Interviewer: The target is GTP-dependent dephospho-CoA kinase from Methanobacteriales.

Target sequence: MLILNQELRSEFKKPIGVLYSSLDEAEDFVKSKYPDELLISVGDITTQNLQKAGLIPHLGIIDNVVERKPAAYDVVYDNVTLNVKNPPGVITDELQETIQKAFQLVKSGFRVLILVDGEEDLAAIPCILMAPPGSLVLYGQPGEGLVVCEVDKVIDKVKQMKNKLEER

Starting minibinder: NLTAEERRKLIIKFEKLIKEALKKKSKEEVRKAFKELFKEFIKEQGGISKEDAEFIYIAAKILFKNMISQ

Structure prediction before any mutation:
């Protein structure tokens, strides 16, 4: 289990990848990669906005606090849903294993939605570390816009971020 | 080798077989028979490489465990 100490939270809030003010501004870049490269989204709003734009993520990770999937997920993503618990401020072994399973299913042609009971925002880290080369990981930066991570360009930074986490 | 879509179609076909077995047998009985059911399924399809069969099995097992845990 990896733990984010409270003192590191402000550092970990800095955008990992390129910050765009909206999906509209990132759309041409994402379309230049999708669907040939994998598209991973973290966060409910990010995942919904991508779906509305016709950029259906291969893997979406959202929190389960809303107690139901949005109707858009049911229409497009109802192939596979995986459930996992992940308390705030941590990356559990179960979350990492579930993301690994999700990538195995994606490799076999499925689209996967992971419903996190707890907090999903740190999931971008294991997604970047596990995703195939060329993959895009997208997540929302509250009040600032959309962060777009090309895995190959950010992998070394994310390895350094992981090393700052306390392992228990 | 199979494309991702071709693997997905085979996995869905096998999942239907597992769902039919669950109508006749308990979750535990199907779990114990899962590997043998899979081997027979792959044999019946024919022309599936060992590599593709392994990918299909891994995905099918993940889906089965997810199905019976609900």
């Amino acid at each position: 289990m990896l733990i984010l100490n409270q003192e590191l939270r402000s550092e970990f809030k800095k955008p990992i990848g390129v910050l765009y003010s909206s999906l509209d501004e990132a759309e041409d870049f994402v379309k230049s990669k999708y669907p040939d490269e994998l598209l991973i989204s973290v966060g409910d709003i990010t995942t919904q906005n991508l779906q509305k734009a016709g950029l259906i993520p291969h893997l979406g990770i959202i929190d389960n606090v809303v107690e139901r999937k949005p109707a858009a997920y049911d229409v497009v993503y109802d192939n596979v849903t995986l459930n996992v618990k992940n308390p705030p401020g941590v990356i559990t072994d179960e979350l990492q294993e579930t993301i690994q399973k999700a990538f195995q299913l994606v490799k076999s042609g499925f689209r996967v939605l992971i419903l996190v009971d707890g907090e999903e925002d740190l999931a971008a880290i294991p997604c970047i570390l596990m995703a195939p080369p060329g993959s895009l990981v997208l997540y929302g930066q509250p009040g600032e816009g959309l962060v777009v991570c090309e895995v190959d360009k950010v992998i070394d930074k994310v390895k350094q971020m992981k090393n700052k986490l306390e392992e228990r | 080798n199979l494309t991702a879509e071709e693997r997905r179609k085979l996995i869905i076909k096998f999942e239907k077989l597992i769902k039919e077995a669950l109508k006749k047998k308990s979750k535990e009985e199907v779990r114990k028979a899962f590997k043998e059911l899979f081997k027979e399924f792959i044999k019946e399809q024919g022309g599936i490489s060992k590599e593709d069969a392994e990918f299909i099995y891994i995905a099918a097992k993940i889906l089965f465990k997810n199905m019976i845990s609900q």

Designer: Every structure and every effect on binding here is computed rather than measured.

Interviewer: Would I to V at binder position 62, with L to F at 63, mature affinity?

Designer: No, predicted affinity erodes sharply. On the binder's third helix, I62 rests against the target's K101 and L105, and L63 against its V80, L105 and F110. The variant cannot be placed reliably. Shrinking one side chain while enlarging its neighbor may spoil a close hydrophobic fit.

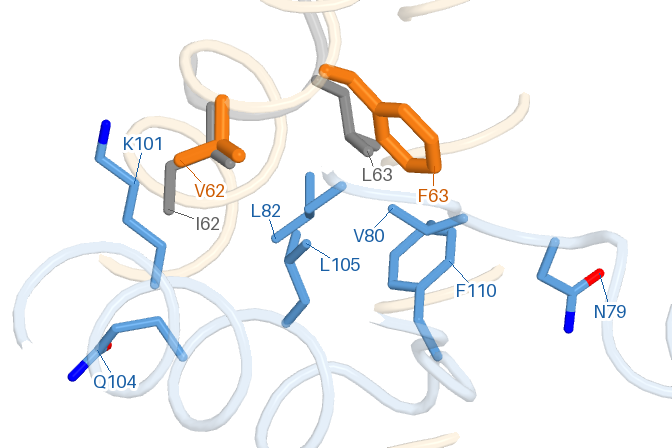
I to V at 62 and L to F at 63, overlaid on the earlier pose near target V80, L105 and F110, with old side chains gray, new ones orange and target residues blue. Only one of the repeated predictions is pictured each time, with dashes for its possible hydrogen bonds; only those that persist from model to model count as bonds in the text.

Interviewer: Do E to F at position 15 and L to Q at 17 weaken binding?

Designer: No, they strengthen predicted binding, and this becomes the working design. Neither first-helix position holds a steady target contact before or after, so contacts don't explain the gain.

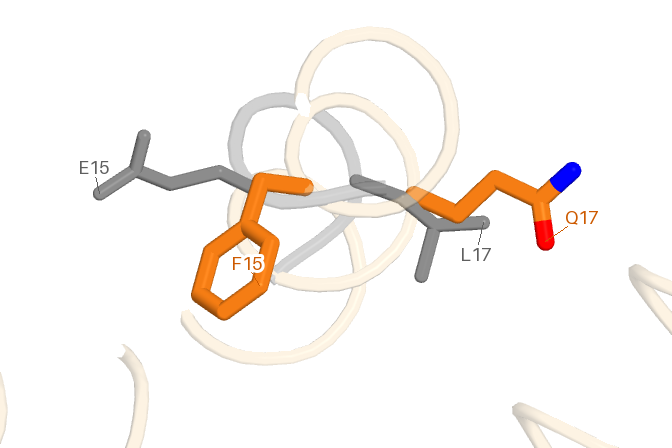
E to F at 15 and L to Q at 17, with no target residue close enough to draw.

Interviewer: Do R to E at position 7 and R to I at 8 disrupt association?

Designer: Yes, predicted association is severely disrupted. The binder's R7 hydrogen-bonds to the backbone of target K107 and lies against S108. Its R8 makes a backbone-to-backbone hydrogen bond with target S108 and leans on G109 and F110. Without these arginines, no convincing pose emerges. Glutamate cannot donate R7's hydrogen bond, which may contribute.

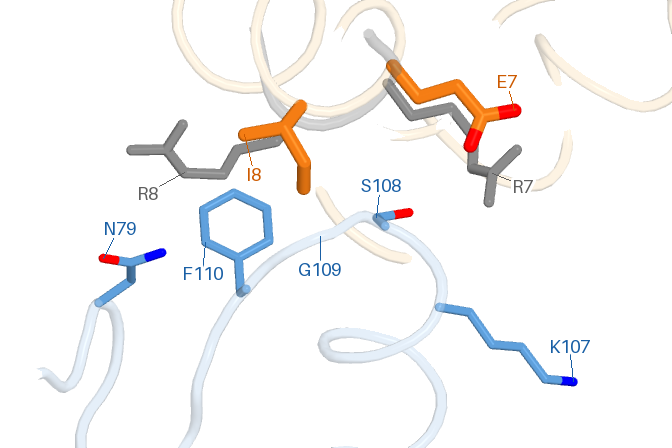
R to E at 7 and R to I at 8, overlaid on the earlier pose near target K107, S108 and F110.

Interviewer: Would I to L at position 11, with N to A at 66, improve affinity?

Designer: No, predicted affinity falls steeply. Leucine keeps isoleucine's contact with target F110, but alanine only grazes target L82, where N66 nestled. New contacts, from binder R8 to target D78 and binder I12 to target V75, don't compensate. Lost reach at 66 or altered shape at 11 could be responsible.

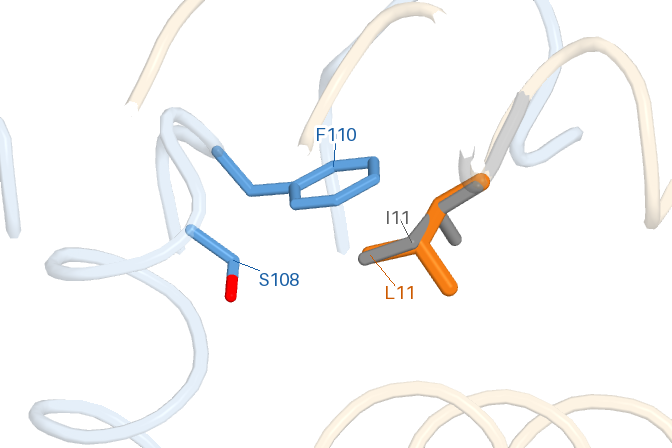
I to L at 11 near target S108 and F110, with the old binder overlaid on the new pose.

Interviewer: Do R to M at position 8 and I to L at 58 weaken binding?

Designer: Yes, greatly, in the prediction, and the binder's placement becomes uncertain. Methionine is long but lacks the charged tip of R8, which lies along target G109 and F110. Leucine moves the branch point of I58, which rests on target Q104. Either could matter.

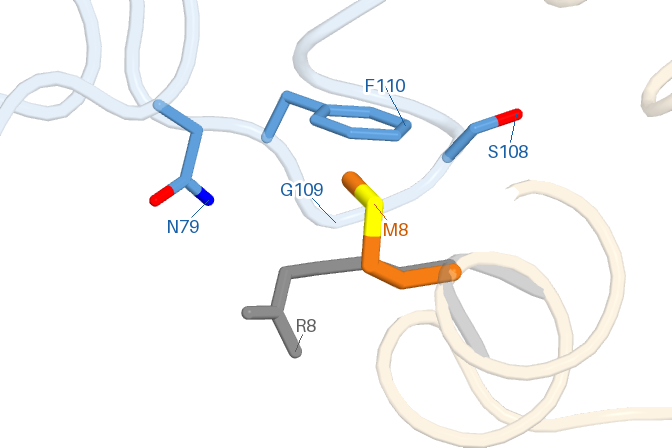
R to M at 8, overlaid on the earlier pose near target S108, G109 and F110.

Interviewer: Do F to V at position 55 and I to W at 62 disrupt association?

Designer: Yes, modelled association suffers badly, with no dependable pose. The binder's F55 only brushes target K107 and S108, while its I62 fits against K101, Q104 and L105. Tryptophan may be too bulky there, though valine's effect isn't separated.

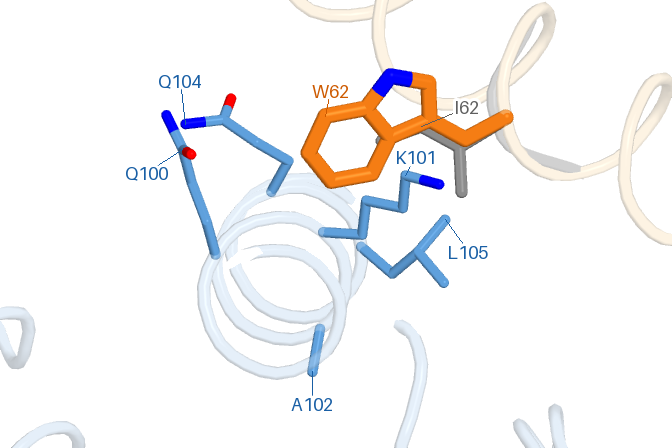
I to W at 62, overlaid on the earlier pose near target K101, Q104 and L105.

Interviewer: Would K to N at position 16, with E to D at 28, mature affinity?

Designer: No, predicted affinity erodes. Neither original residue steadily touches the target. The new N16 just grazes target Y77, and D28, on the second helix, stays clear. The contacts leave this loss unexplained.

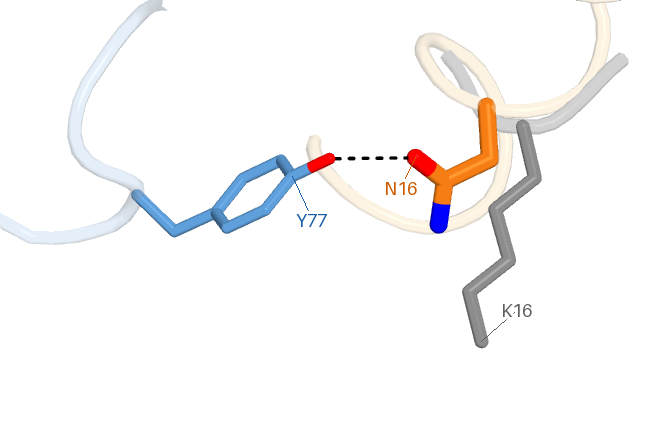
K to N at 16 near target Y77, with the old binder overlaid on the new pose.

Interviewer: Do A to I at position 4 and R to L at 8 weaken binding?

Designer: Yes, predicted binding is far weaker, and no arrangement is trustworthy. The binder's A4 skims target K107, S108 and G109, so isoleucine might crowd that helix end. Leucine also lacks R8's reach and polarity beside the target's G109 and F110 loop.

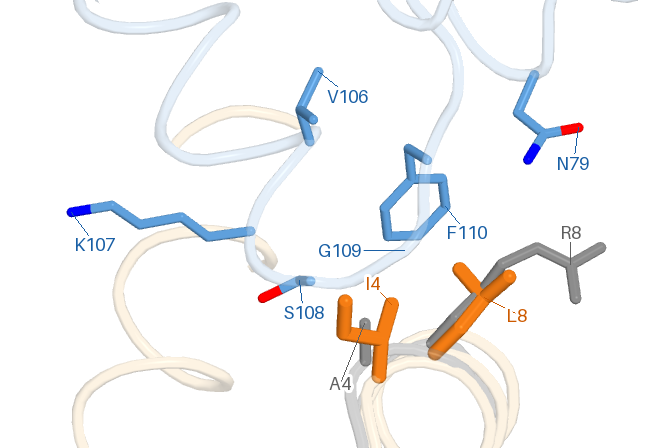
A to I at 4 and R to L at 8, overlaid on the earlier pose near target K107 through F110.

Interviewer: Do R to Y at position 8 and A to I at 59 disrupt association?

Designer: Yes, heavily, with the computed pose left in doubt. Tyrosine puts a rigid ring where flexible R8 follows the target's loop. The binder's A59 lightly touches target Q104, L105 and S108, and isoleucine could push the two helices apart.

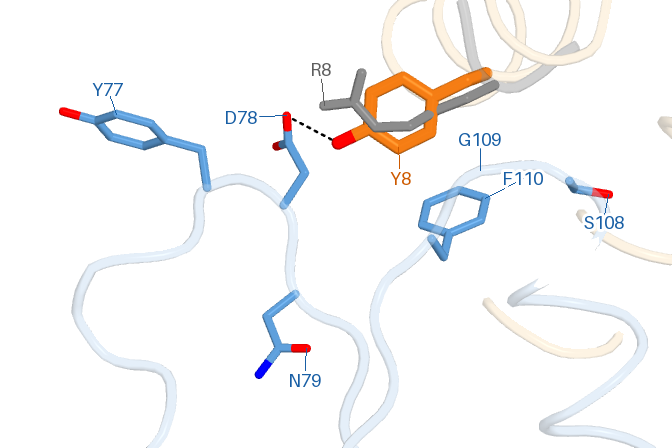
R to Y at 8 near target D78, S108, G109 and F110.

Interviewer: Would R to A at position 7, with L to M at 63, mature affinity?

Designer: No, expected affinity drops a long way, and the binder finds no clear placement. Alanine cannot make R7's hydrogen bond to the target's K107 backbone. Methionine stays hydrophobic, but may fit target V80, L105 and F110 less snugly than branched leucine.

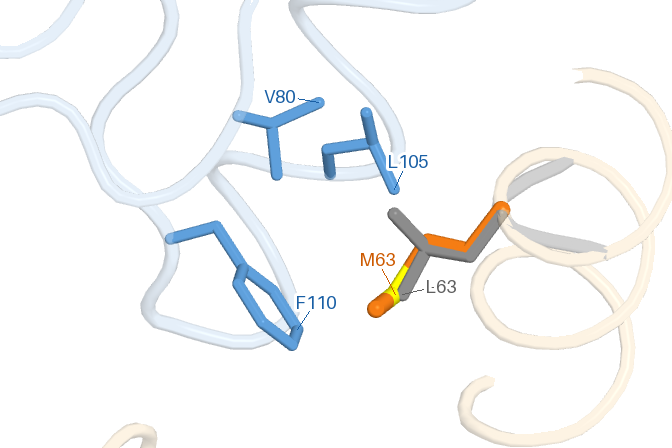
L to M at 63, overlaid on the earlier pose near target V80, L105 and F110.

Interviewer: Do A to Y at position 4 and I to N at 11 weaken binding?

Designer: Yes, by a wide predicted margin, leaving the pose unresolved. Tyrosine adds bulk where A4 skims the target's helix end, and polar asparagine is probably a poorer partner than I11 for the ring of target F110.

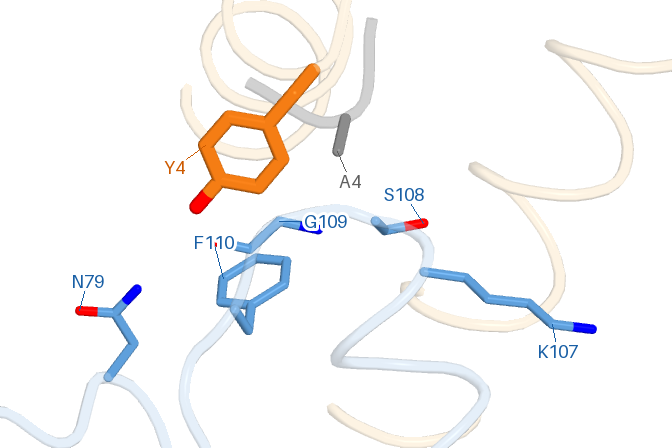
A to Y at 4, overlaid on the earlier pose near target K107, S108 and G109.

Interviewer: Do R to Y at position 8 and L to F at 63 disrupt association?

Designer: Yes, predicted association is much poorer, without a credible pose. The binder's R8 and L63 both touch target F110, and two new rings may crowd it. Each edit has also fared badly with a different partner, but neither appears alone.

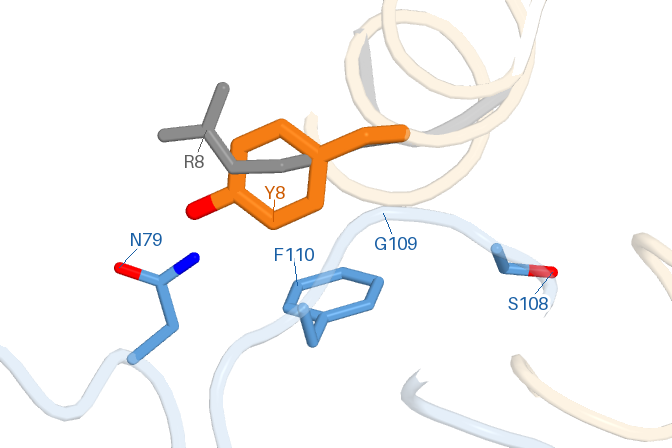
R to Y at 8, overlaid on the earlier pose near target S108, G109 and F110.

Interviewer: Would I to R at position 62, with L to R at 63, raise affinity?

Designer: No, modelled affinity plunges, and placement is unreliable. The binder's I62 and L63 together cover target L105. Arginines would bring charge onto that hydrophobic patch and near the target's positive K101, both plausibly costly.

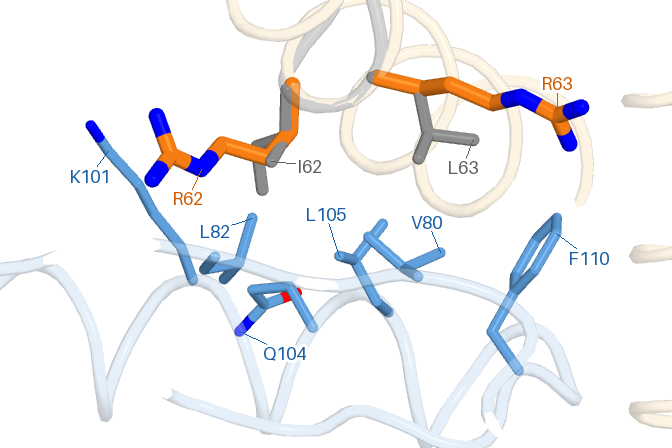
I to R at 62 and L to R at 63, overlaid on the earlier pose near target K101, L105 and F110.

Interviewer: Do R to I at position 8 and I to V at 58 weaken binding?

Designer: Yes, predicted binding is much weaker, with no settled pose. Valine shortens the side chain meeting target Q104. Isoleucine can still form R8's backbone hydrogen bond in principle, so any cost at 8 presumably stems from the side chain that lay along target G109 and F110.

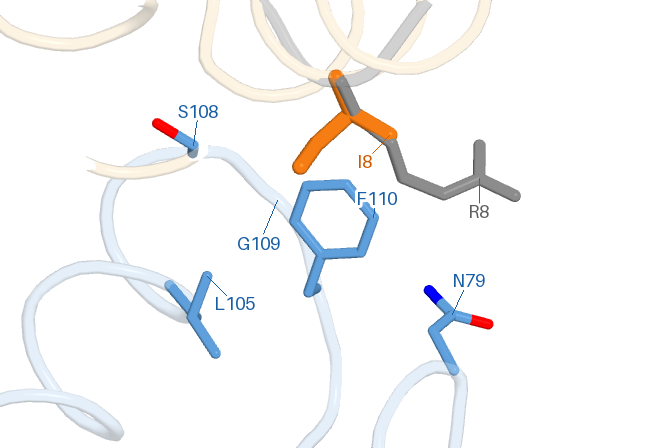
R to I at 8, overlaid on the earlier pose near target S108, G109 and F110.

Interviewer: Do E to D at position 36 and F to L at 55 disrupt association?

Designer: No, predicted association is strongly promoted, and this becomes the working design. Where F55 only brushed target K107 and S108, L55 settles against K107, perhaps fitting the lysine's hydrocarbon stem better. Position 36, on the second helix, has no steady target contact either way. That points toward leucine, but the edits aren't separated.

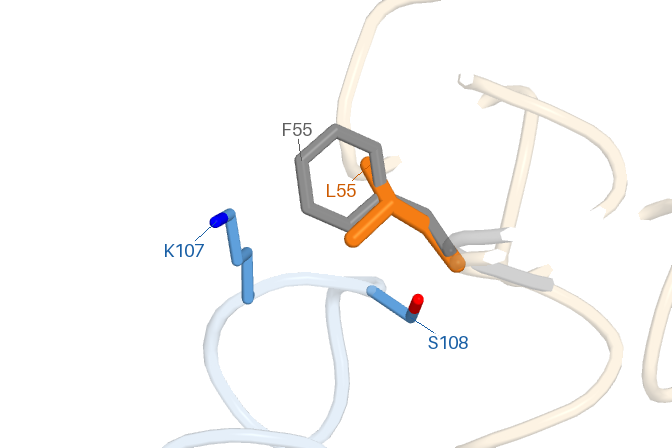
F to L at 55 near target K107 and S108.

Interviewer: Would A to L at position 4, with I to F at 11, mature affinity?

Designer: No, predicted affinity erodes severely, and the pose is uncertain. Both side chains grow, one where A4 skims target K107 through G109, the other where I11 meets target F110. There may be too little room, however hydrophobic the replacements.

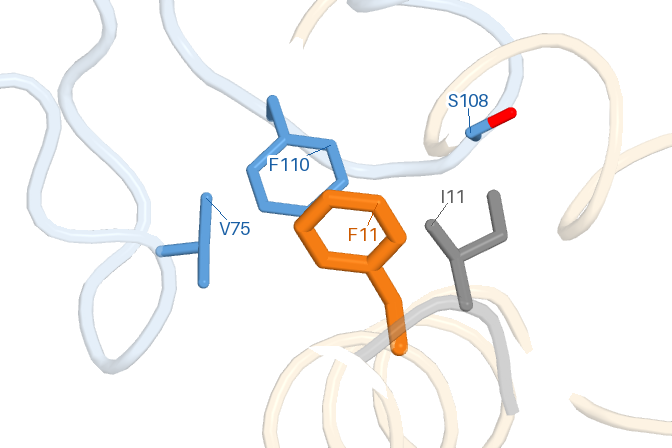
I to F at 11 near target V75, S108 and F110.

Interviewer: Do I to F at position 56 and L to F at 63 weaken binding?

Designer: Yes, the predicted loss is large, with no well-defined pose. The binder's I56 only grazes target S108, whereas L63 fits among V80, L105 and F110. Every design with phenylalanine at 63 fares badly, suggesting a poor fit, though the ring at 56 could also interfere.

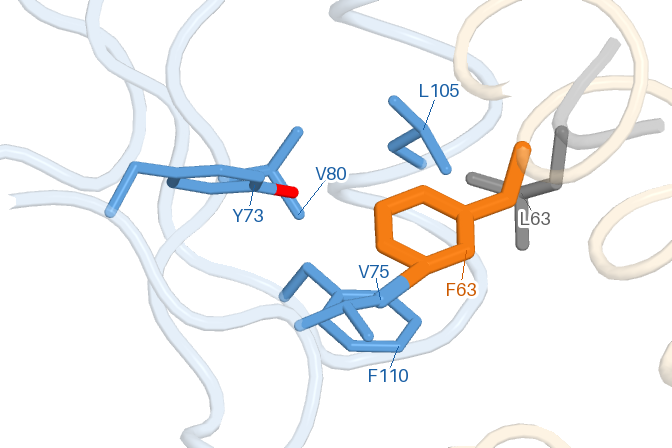
L to F at 63 near target V80, L105 and F110.

Interviewer: Do I to L at position 11 and L to M at 55 disrupt association?

Designer: Yes, modelled association is far worse, and the binder shifts. L11 still meets target F110, but M55 gives up leucine's contact with target K107 and merely brushes S108. That loss may matter, yet both designs with L11 do poorly, so it may share the blame.

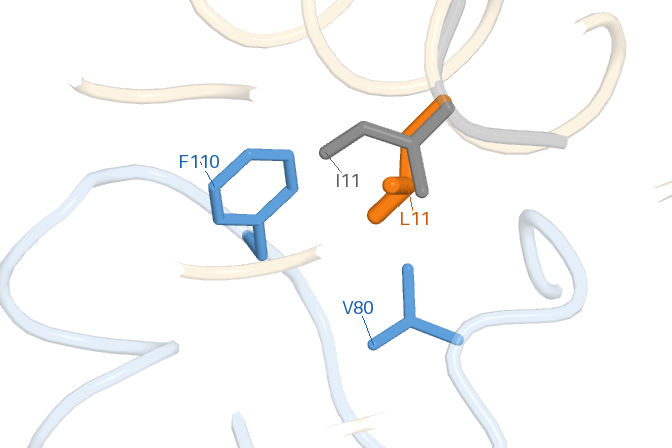
I to L at 11 near target V80 and F110, with the old binder overlaid on the new pose.

Interviewer: Which design comes out best?

Designer: The one carrying E to F at 15, L to Q at 17, E to D at 36 and F to L at 55. Its predicted binding is far better than the start's, and its interface is modelled with confidence.

Final sequence: NLTAEERRKLIIKFFKQIKEALKKKSKEEVRKAFKDLFKEFIKEQGGISKEDAELIYIAAKILFKNMISQ

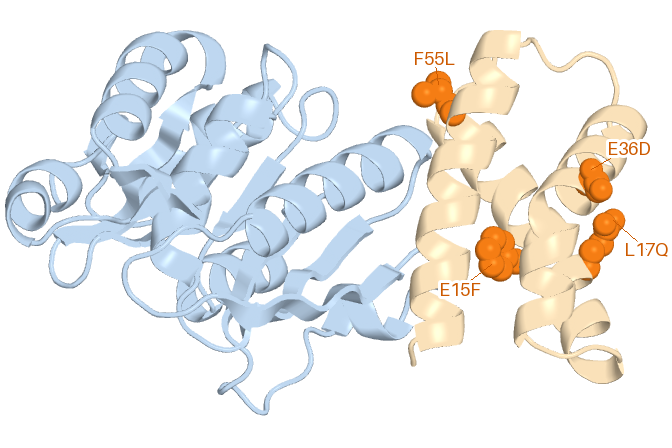
The whole final complex, with the target pale blue, the binder pale orange and side chains that differ from the start as orange spheres.

Interviewer: What does this target want from a binder?

Designer: The predictions favor two helices covering the target's stretch from K101 to F110 and the neighboring strand. On the binder's first helix, they favor arginines at 7 and 8. R7 hydrogen-bonds to the target's K107 backbone, while R8 bonds to the S108 and G109 backbone and rests against D78 and F110. Isoleucine at 11 also meets target F110.

On the third helix, they favor branched, medium-sized hydrophobic residues: L55 on target K107, I58 on Q104, I62 on K101, Q104 and L105, and L63 among V80, L105 and F110. The binder's N66 adds a polar contact, hydrogen-bonding to the target's T81 backbone beside L82.

They disfavor replacing either arginine, enlarging the alanines at 4 and 59, and putting rings or charges at 62 and 63. Even conservative swaps at the interface can accompany large predicted losses. Since every edit comes paired, these preferences are inferences rather than isolated effects.